# Side-chain swaps in a minibinder for an Enterococcus effector binding domain

The target is a bacterial transcription activator effector binding domain-containing protein from Enterococcus.

Target sequence: MEIKTQTIPEMLVLEKEEEIAADDFGAALGKAYEEMATALIAADVGIKGEPFVHYLEVSDEGEIHTNPLKVGFCLPIAKDFLAPESLKIRLRPTFKAAVATFIEDDNDSELIYRLLLEEIQKEQGTFQQESYEYYEEVEGKAETIIQLPYQ

Starting minibinder: STPKDYAKEKAKDFIERFKKLPQDENVKIAISYSKKIAGSNSSKEIFNLLKELEAEVREILKKDLDIEEKKLFQELLIFVMYSKMWLYKDLRQ

In silico complex, binder last:
């Protein structure tokens, strides 16, 4: 496991924001990415990276709120276009984050979020009460990347 | 519904959709992987099949495909990407 602070570059993001019961996560995820695929193909807009999840409400103790779960299903895209009303496009500005990268191990997410919050405090930053989670393949291994934005 | 069951159901849908296209090498690859995913009962096996299929689809999309084939492979790529994401998160639990 690696923990560091990092400046995250700006990114053009296609996003489906949902307020859902946690049990509906899978159905909402599938529907959101199918809607995004349809829209991108119709507009001939390229995908620029891996899908990721935006958790819009994270407590100061690092707990993701789940009643309701406020989440954005996100996909980096190559250019702006006229998206359906159900989707939004935003230019996510550059931001500073505490970042954890880890592969299949015994770490639980509560510990990882706590360590990231401690890193933000070392930087004298203010946690923005949100998180981004990426699931990527690096050197043939599946990795989880958690980013906690701070100012 | 579980990420395993979702992946299997979507794989079955892709099998039927790819069968409607001319059966070239690329289409046969998509059908072959989708059949393996649909027939698996192991989340770990399905995750690894999705990783392999993603690599295949990314290579296929570099080719000059006709419009109908390109659209279906783009849909398959997005399915593979998010199904892999959901399965990985579930396996971490």
């Amino acid at each position: 496991m690696e923990i560091k602070t990092q400046t995250i570059p700006e990114m053009l993001v296609l996003e489906k924001e949902e307020e859902i019961a946690a049990d509906d996560f899978g159905a909402a995820l599938g529907k959101a990415y199918e809607e995004m695929a349809t829209a991108l193909i119709a507009a001939d807009v390229g995908i620029k990276g891996e899908p990721f999840v935006h958790y819009l409400e994270v407590s100061d103790e690092g707990e993701i709120h789940t009643n309701p779960l406020k989440v954005g299903f996100c996909l980096p895209i190559a250019k702006d276009f006229l998206a359906p009303e159900s989707l939004k496009i935003r230019l996510r500005p550059t931001f500073k984050a505490a970042v954890a990268t880890f592969i299949e191990d015994d770490n639980d997410s509560e510990l990882i979020y706590r360590l990231l919050l401690e890193e933000i405090q070392k930087e004298q930053g203010t946690f923005q009460q949100e998180s981004y989670e990426y699931y990527e393949e690096v050197e043939g291994k599946a990795e989880t990347i958690i980013q906690l934005p701070y100012q | 519904s579980t990420p395993k069951d979702y992946a299997k159901e979507k794989a079955k849908d892709f099998i039927e959709r790819f069968k409607k296209l001319p059966q070239d090498e690329n289409v046969k690859i998509a059908i072959s992987y989708s059949k393996k995913i649909a027939g698996s009962n192991s989340s770990k096996e399905i995750f690894n099949l999705l990783k392999e299929l993603e690599a295949e689809v990314r290579e296929i999309l570099k080719k000059d495909l006709d419009i109908e084939e390109k659209k279906l492979f783009q849909e398959l790529l997005i399915f593979v990407m998010y199904s892999k994401m959901w399965l990985y998160k579930d396996l971490r639990q």

All structures and binding changes here come from computational predictions for each variant, and none has been measured.

The first step makes three swaps in the binder's helix 4, F73→M, K89→H and L91→A, which together are predicted to improve binding. Positions 73 and 91 make no lasting contact with the target before or after. At 89, histidine keeps lysine's hydrogen bond to target Y55 and rests against target F25 instead of Y135. Binder M85 also picks up target F52. No single swap can take the credit, and all three carry forward into the parent, the best design so far, on which the next step builds.

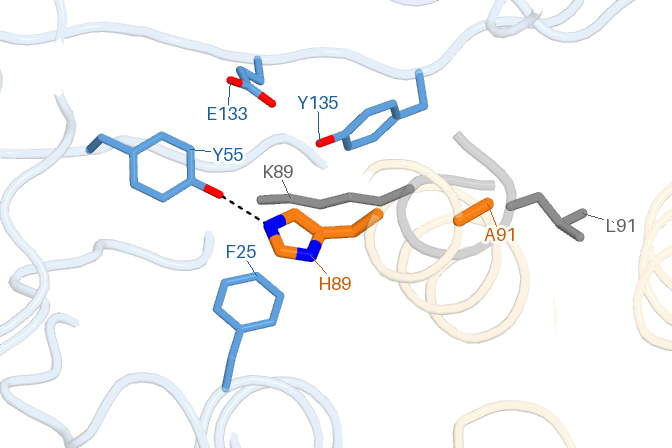
Binder swaps K89→H and L91→A, with old side chains in gray, new ones in orange, and target F25, Y55, E133 and Y135 in blue. Here and below, any dashes link polar atoms that lie close in one sampled model; the text counts only contacts that most of the models share.

With Y82→R, predicted binding appears greatly diminished. The tyrosine, in helix 4, lies against target L29 and Y33, while the arginine variant cannot be placed reliably on the target. There are no new contacts to read, but a flexible, charged side chain is probably a poor substitute for a ring on this largely nonpolar patch.

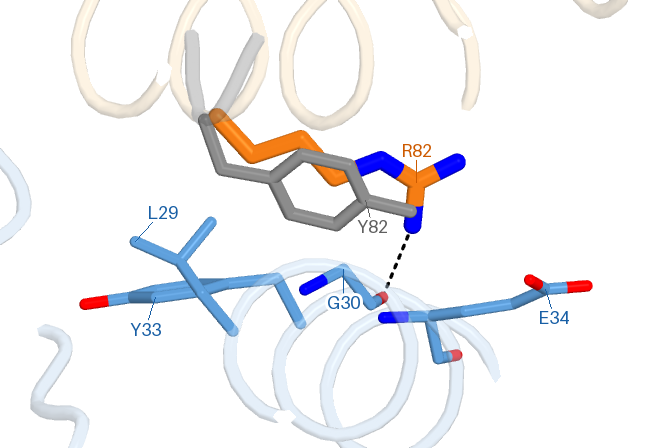
Binder Y82→R with target L29, G30, Y33 and E34.

For the variant with K70→H, W86→N and H89→N, all in helix 4, computed affinity is lower than the parent's. Position 70 gives up a glancing touch on target D44. Binder N86 still meets target G26 and L29 and adds a hydrogen bond to the G26 backbone, while binder N89 keeps target F25 but loses the bond to Y55. Losing that bond or tryptophan's broad surface could explain the drop, though this step cannot separate them.

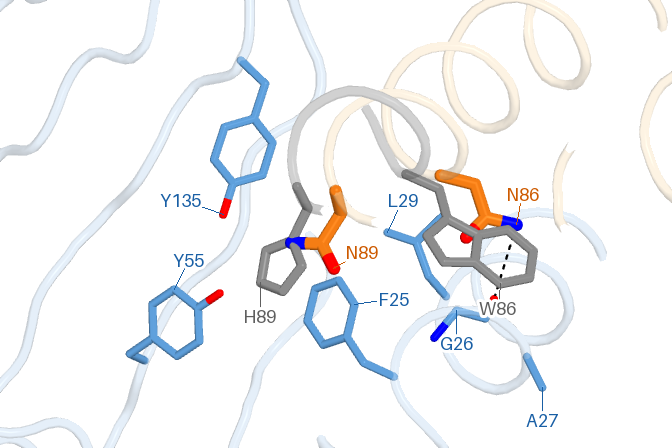
Binder W86→N and H89→N with target F25, G26, L29 and Y55.

The binder with I78→Y is expected to hold the target about as tightly as the parent does. From helix 4, isoleucine touches target Y33, A37 and I47, and tyrosine trades Y33 for L40 and I41. This hydrophobic patch seems to have room for a ring without rewarding it, so the parent keeps I78.

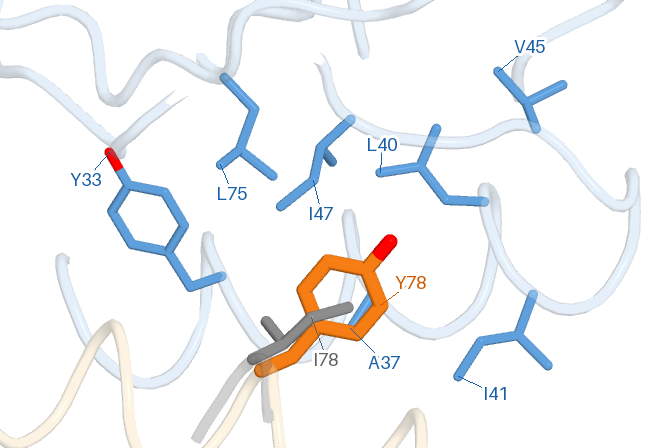
Binder I78→Y with target Y33, A37, L40, I41 and I47.

Consider F47→Y and R58→V in helix 3 with R92→H in helix 4, a combination that makes modelled binding far worse. Binder R58 had a salt bridge to target E50, and binder R92 had bridges to target E104 and E133. The valine has no steady partner, the histidine lies against target A142, and position 47 moves from A142 to target E137. The whole binder shifts, and its K51 and K84 find new acidic partners. Removing two arginines beside an acidic surface may contribute, but the shift makes blame hard to assign.

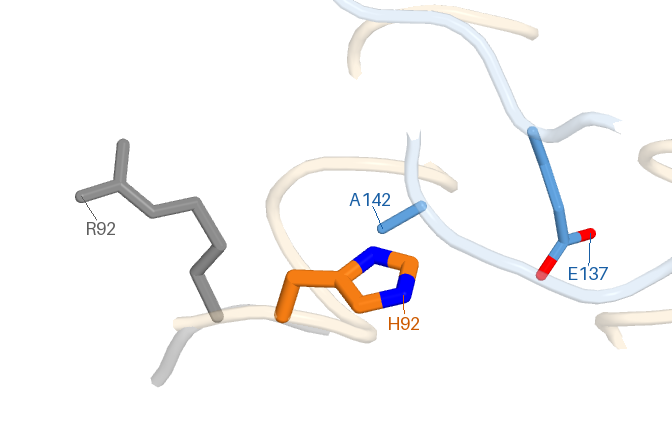
Binder R92→H with target E137 and A142, the old binder overlaid on the new pose.

If the binder takes on M81→H, its engagement with the target is predicted to suffer. This helix 4 methionine lies along target loop residues E50 and P51. Histidine stays on P51 and hydrogen bonds to E50, but binder H89 loses its bond to target Y55. The new polar contact apparently does not make up for what is lost.

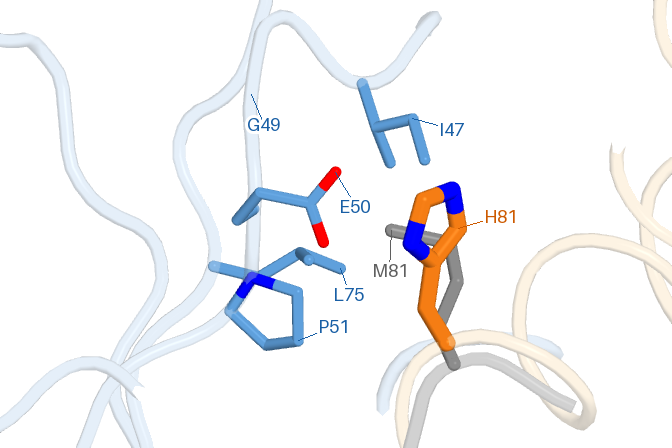
Binder M81→H with target I47, E50 and P51.

At the same position, M81→V weakens predicted binding. Valine touches target I47 and P51 and leaves E50. Elsewhere, binder L77 and K84 gain contacts, while binder K10, K71 and Y88 lose their salt bridge or packing with target E34, I41 and T144, respectively. With both histidine and valine falling short, this loop seems to prefer a long, flexible, nonpolar side chain.

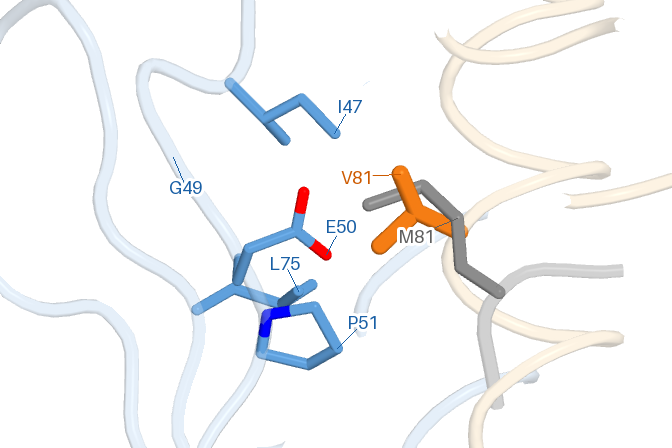
Binder M81→V with target I47, E50 and P51.

With H89→R, predicted binding appears greatly enhanced. Arginine keeps histidine's contact with target F25 and its hydrogen bond to Y55, and also lies against Y135. Its length and flat, hydrogen-donating tip plausibly let it engage this whole aromatic cluster, where lysine and histidine each reach only part. R89 joins the parent.

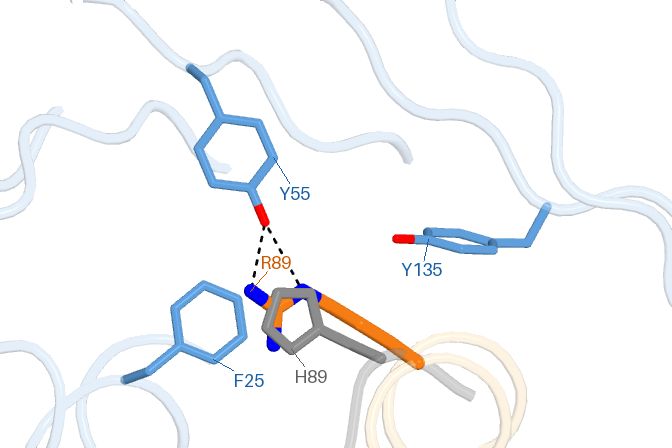
Binder H89→R with target F25, Y55 and Y135.

For the K71→V variant, computed affinity is lower than the parent's. Both side chains touch target I41 from early in helix 4, so the contacts do not explain the loss.

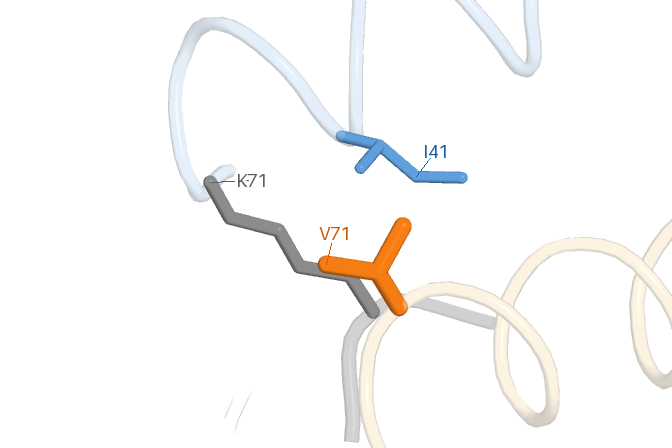
Binder K71→V with target I41.

The binder with I78→M, M81→I and Y88→E, all in helix 4, is expected to hold the target far less tightly than the parent does. Methionine at 78 keeps target A37 and I47 and adds L75, while isoleucine at 81 keeps target P51 but drops I47 and E50. Glutamate at 88 loses tyrosine's hydrogen bonds to target T144 and the A142 backbone, and sits against Y135, E136 and A142. Repulsion from target E136 and thinner packing at 81 are both plausible causes.

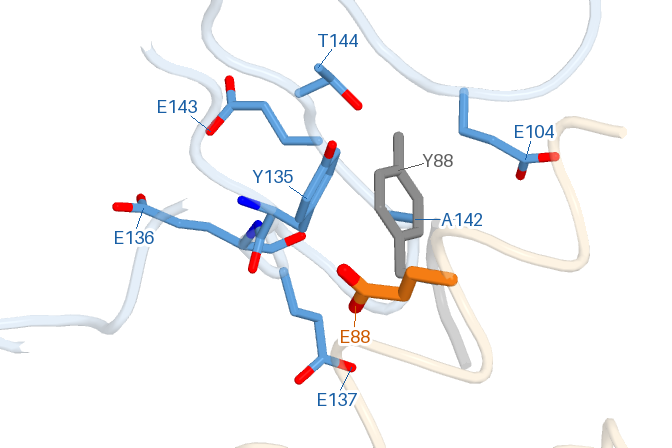
Binder Y88→E with target Y135, E136, A142 and T144.

Consider R89→Y, which makes modelled binding far worse. Tyrosine keeps target F25 but loses Y135 and the hydrogen bond to Y55. Farther away, binder K10 loses its salt bridge to target E34, and binder Q74 leaves target I41. An aromatic ring alone does not seem to satisfy this cluster, and the earlier asparagine variant also lacks the Y55 bond.

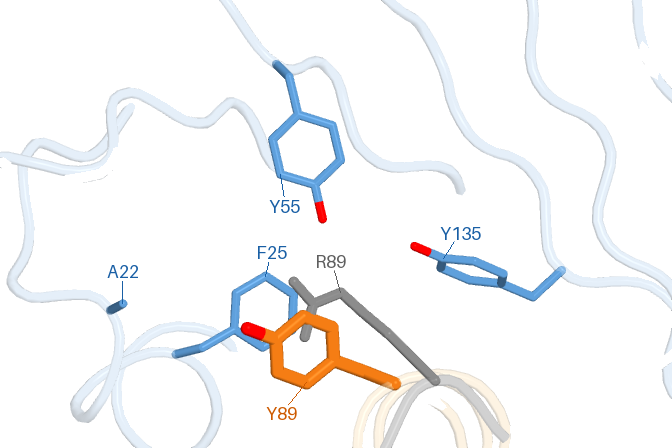
Binder R89→Y with target F25, Y55 and Y135.

If the binder takes on M85→F, its engagement with the target is predicted to be severely impaired. From helix 4, methionine reaches into a pocket formed by target L29, Y33, P51, F52, V53 and Y135. Phenylalanine keeps all but Y33, and binder Y6 loses its hydrogen bond to target E34. Since both side chains are hydrophobic, shape is the likely problem: a rigid ring cannot bend to fit as methionine can.

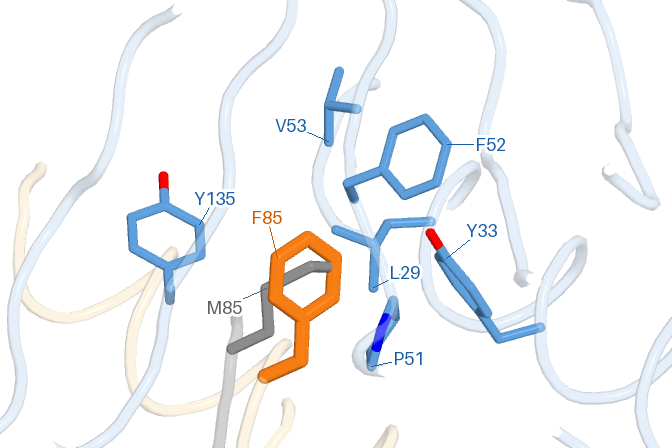
Binder M85→F with target L29, Y33, P51, F52, V53 and Y135.

Y88→L greatly improves predicted binding. Leucine gives up tyrosine's hydrogen bonds and its contact with target E143, stays on Y135 and A142, and adds E136 and E137. Binder F47 now meets target E137, and binder R92 meets target F102. A smaller, uncharged side chain may let the surfaces settle together, and that fit seems to be worth more than the hydrogen bonds. L88 joins the parent.

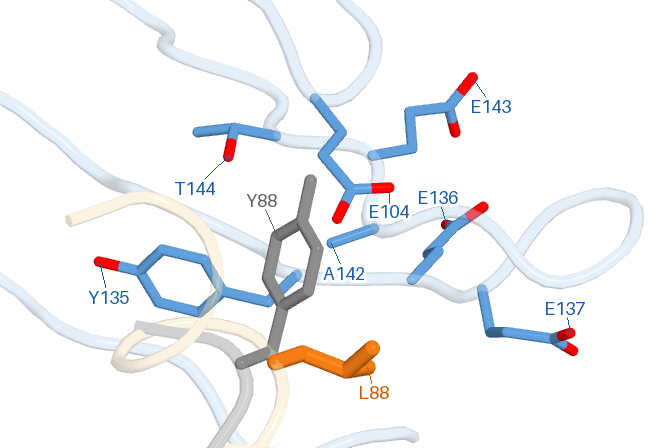
Binder Y88→L with target Y135, E136, E137, A142 and T144.

With R92→S, predicted binding appears essentially unaffected. Arginine, near the binder's C-terminus, lies against target F102 and T144 and forms a salt bridge with E133, whereas serine only grazes the nearby surface. Those arginine contacts apparently add little, perhaps because water competes for the charged groups. The parent keeps R92.

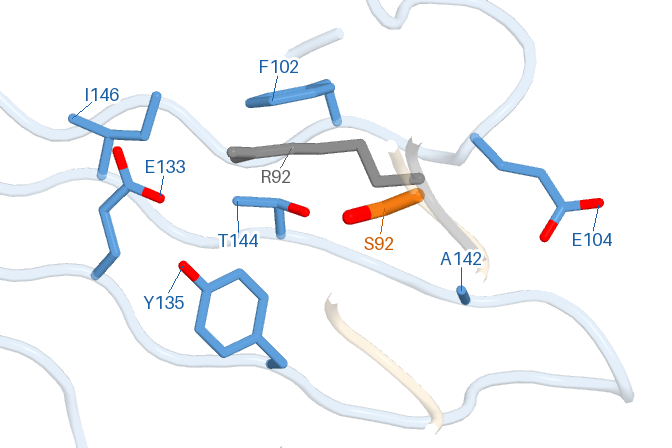
Binder R92→S with target F102, E104, E133 and T144.

For the variant with Y6→P, Q74→V and L88→K, computed affinity is far lower than the parent's. In helix 1, proline loses tyrosine's contact with target G30 and its hydrogen bond to E34, and may also disturb the helix. Position 74, in helix 4, touches target I41 either way. Lysine at 88 forms a salt bridge with target D105 but leaves E136 and E137. The contacts that binder F47 and R92 gained alongside leucine disappear, as does a hydrogen bond from binder R89 to target Y135. The damage could come from position 6, position 88 or the combination.

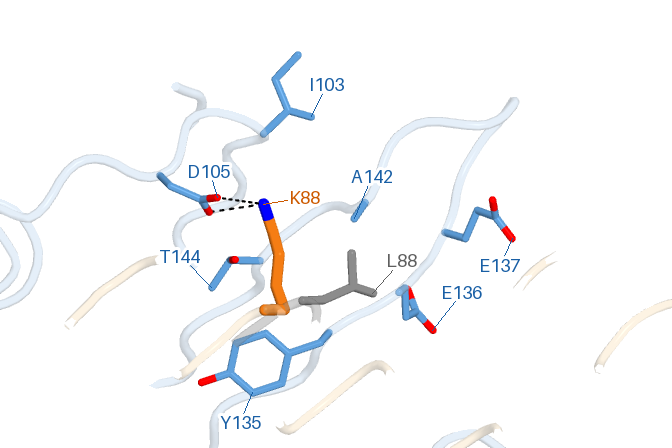
Binder L88→K with target D105, Y135, E136, E137 and A142.

The best design overall is the parent produced by Y88→L. It differs from the start by F73→M, Y88→L, K89→R and L91→A, and is predicted to bind far better, with a confidently modelled interface.

Final sequence: STPKDYAKEKAKDFIERFKKLPQDENVKIAISYSKKIAGSNSSKEIFNLLKELEAEVREILKKDLDIEEKKLMQELLIFVMYSKMWLLRDARQ

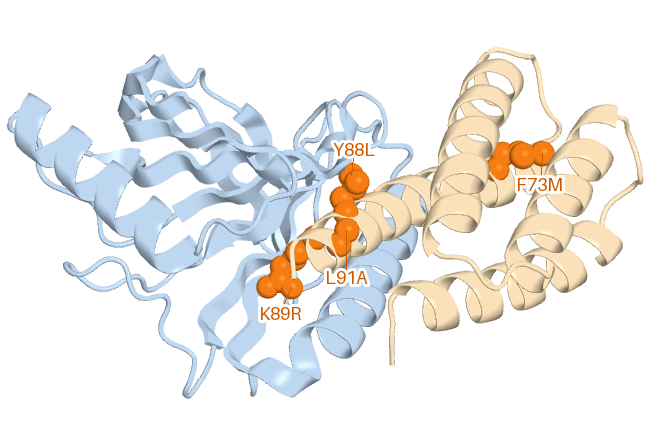
The whole final complex, with the target in pale blue, the binder in pale orange and the side chains that differ from the start as orange spheres.

Against this target, the predictions favor a binder whose helix 4 presents a closely fitting, mostly hydrophobic face. The clearest preferences are arginine at 89, spanning target F25, Y55 and Y135, and leucine at 88, against target Y135 to E137 and A142. They also favor flexible methionines at 81 and 85, tyrosine at 82 over target L29 and Y33, and lysine at 71. Binder W86, Y6, F47 and R58 are sensible to keep, though they are changed only alongside other swaps. Position 78 tolerates tyrosine, and 92 tolerates serine.

The swaps to avoid, by these predictions, are arginine at 82, phenylalanine at 85, tyrosine at 89, histidine or valine at 81, and valine at 71. Either charge at 88 also looks risky, on the weaker evidence of combined swaps. Across this interface, a side chain that fits its patch appears to matter more than an extra hydrogen bond or salt bridge.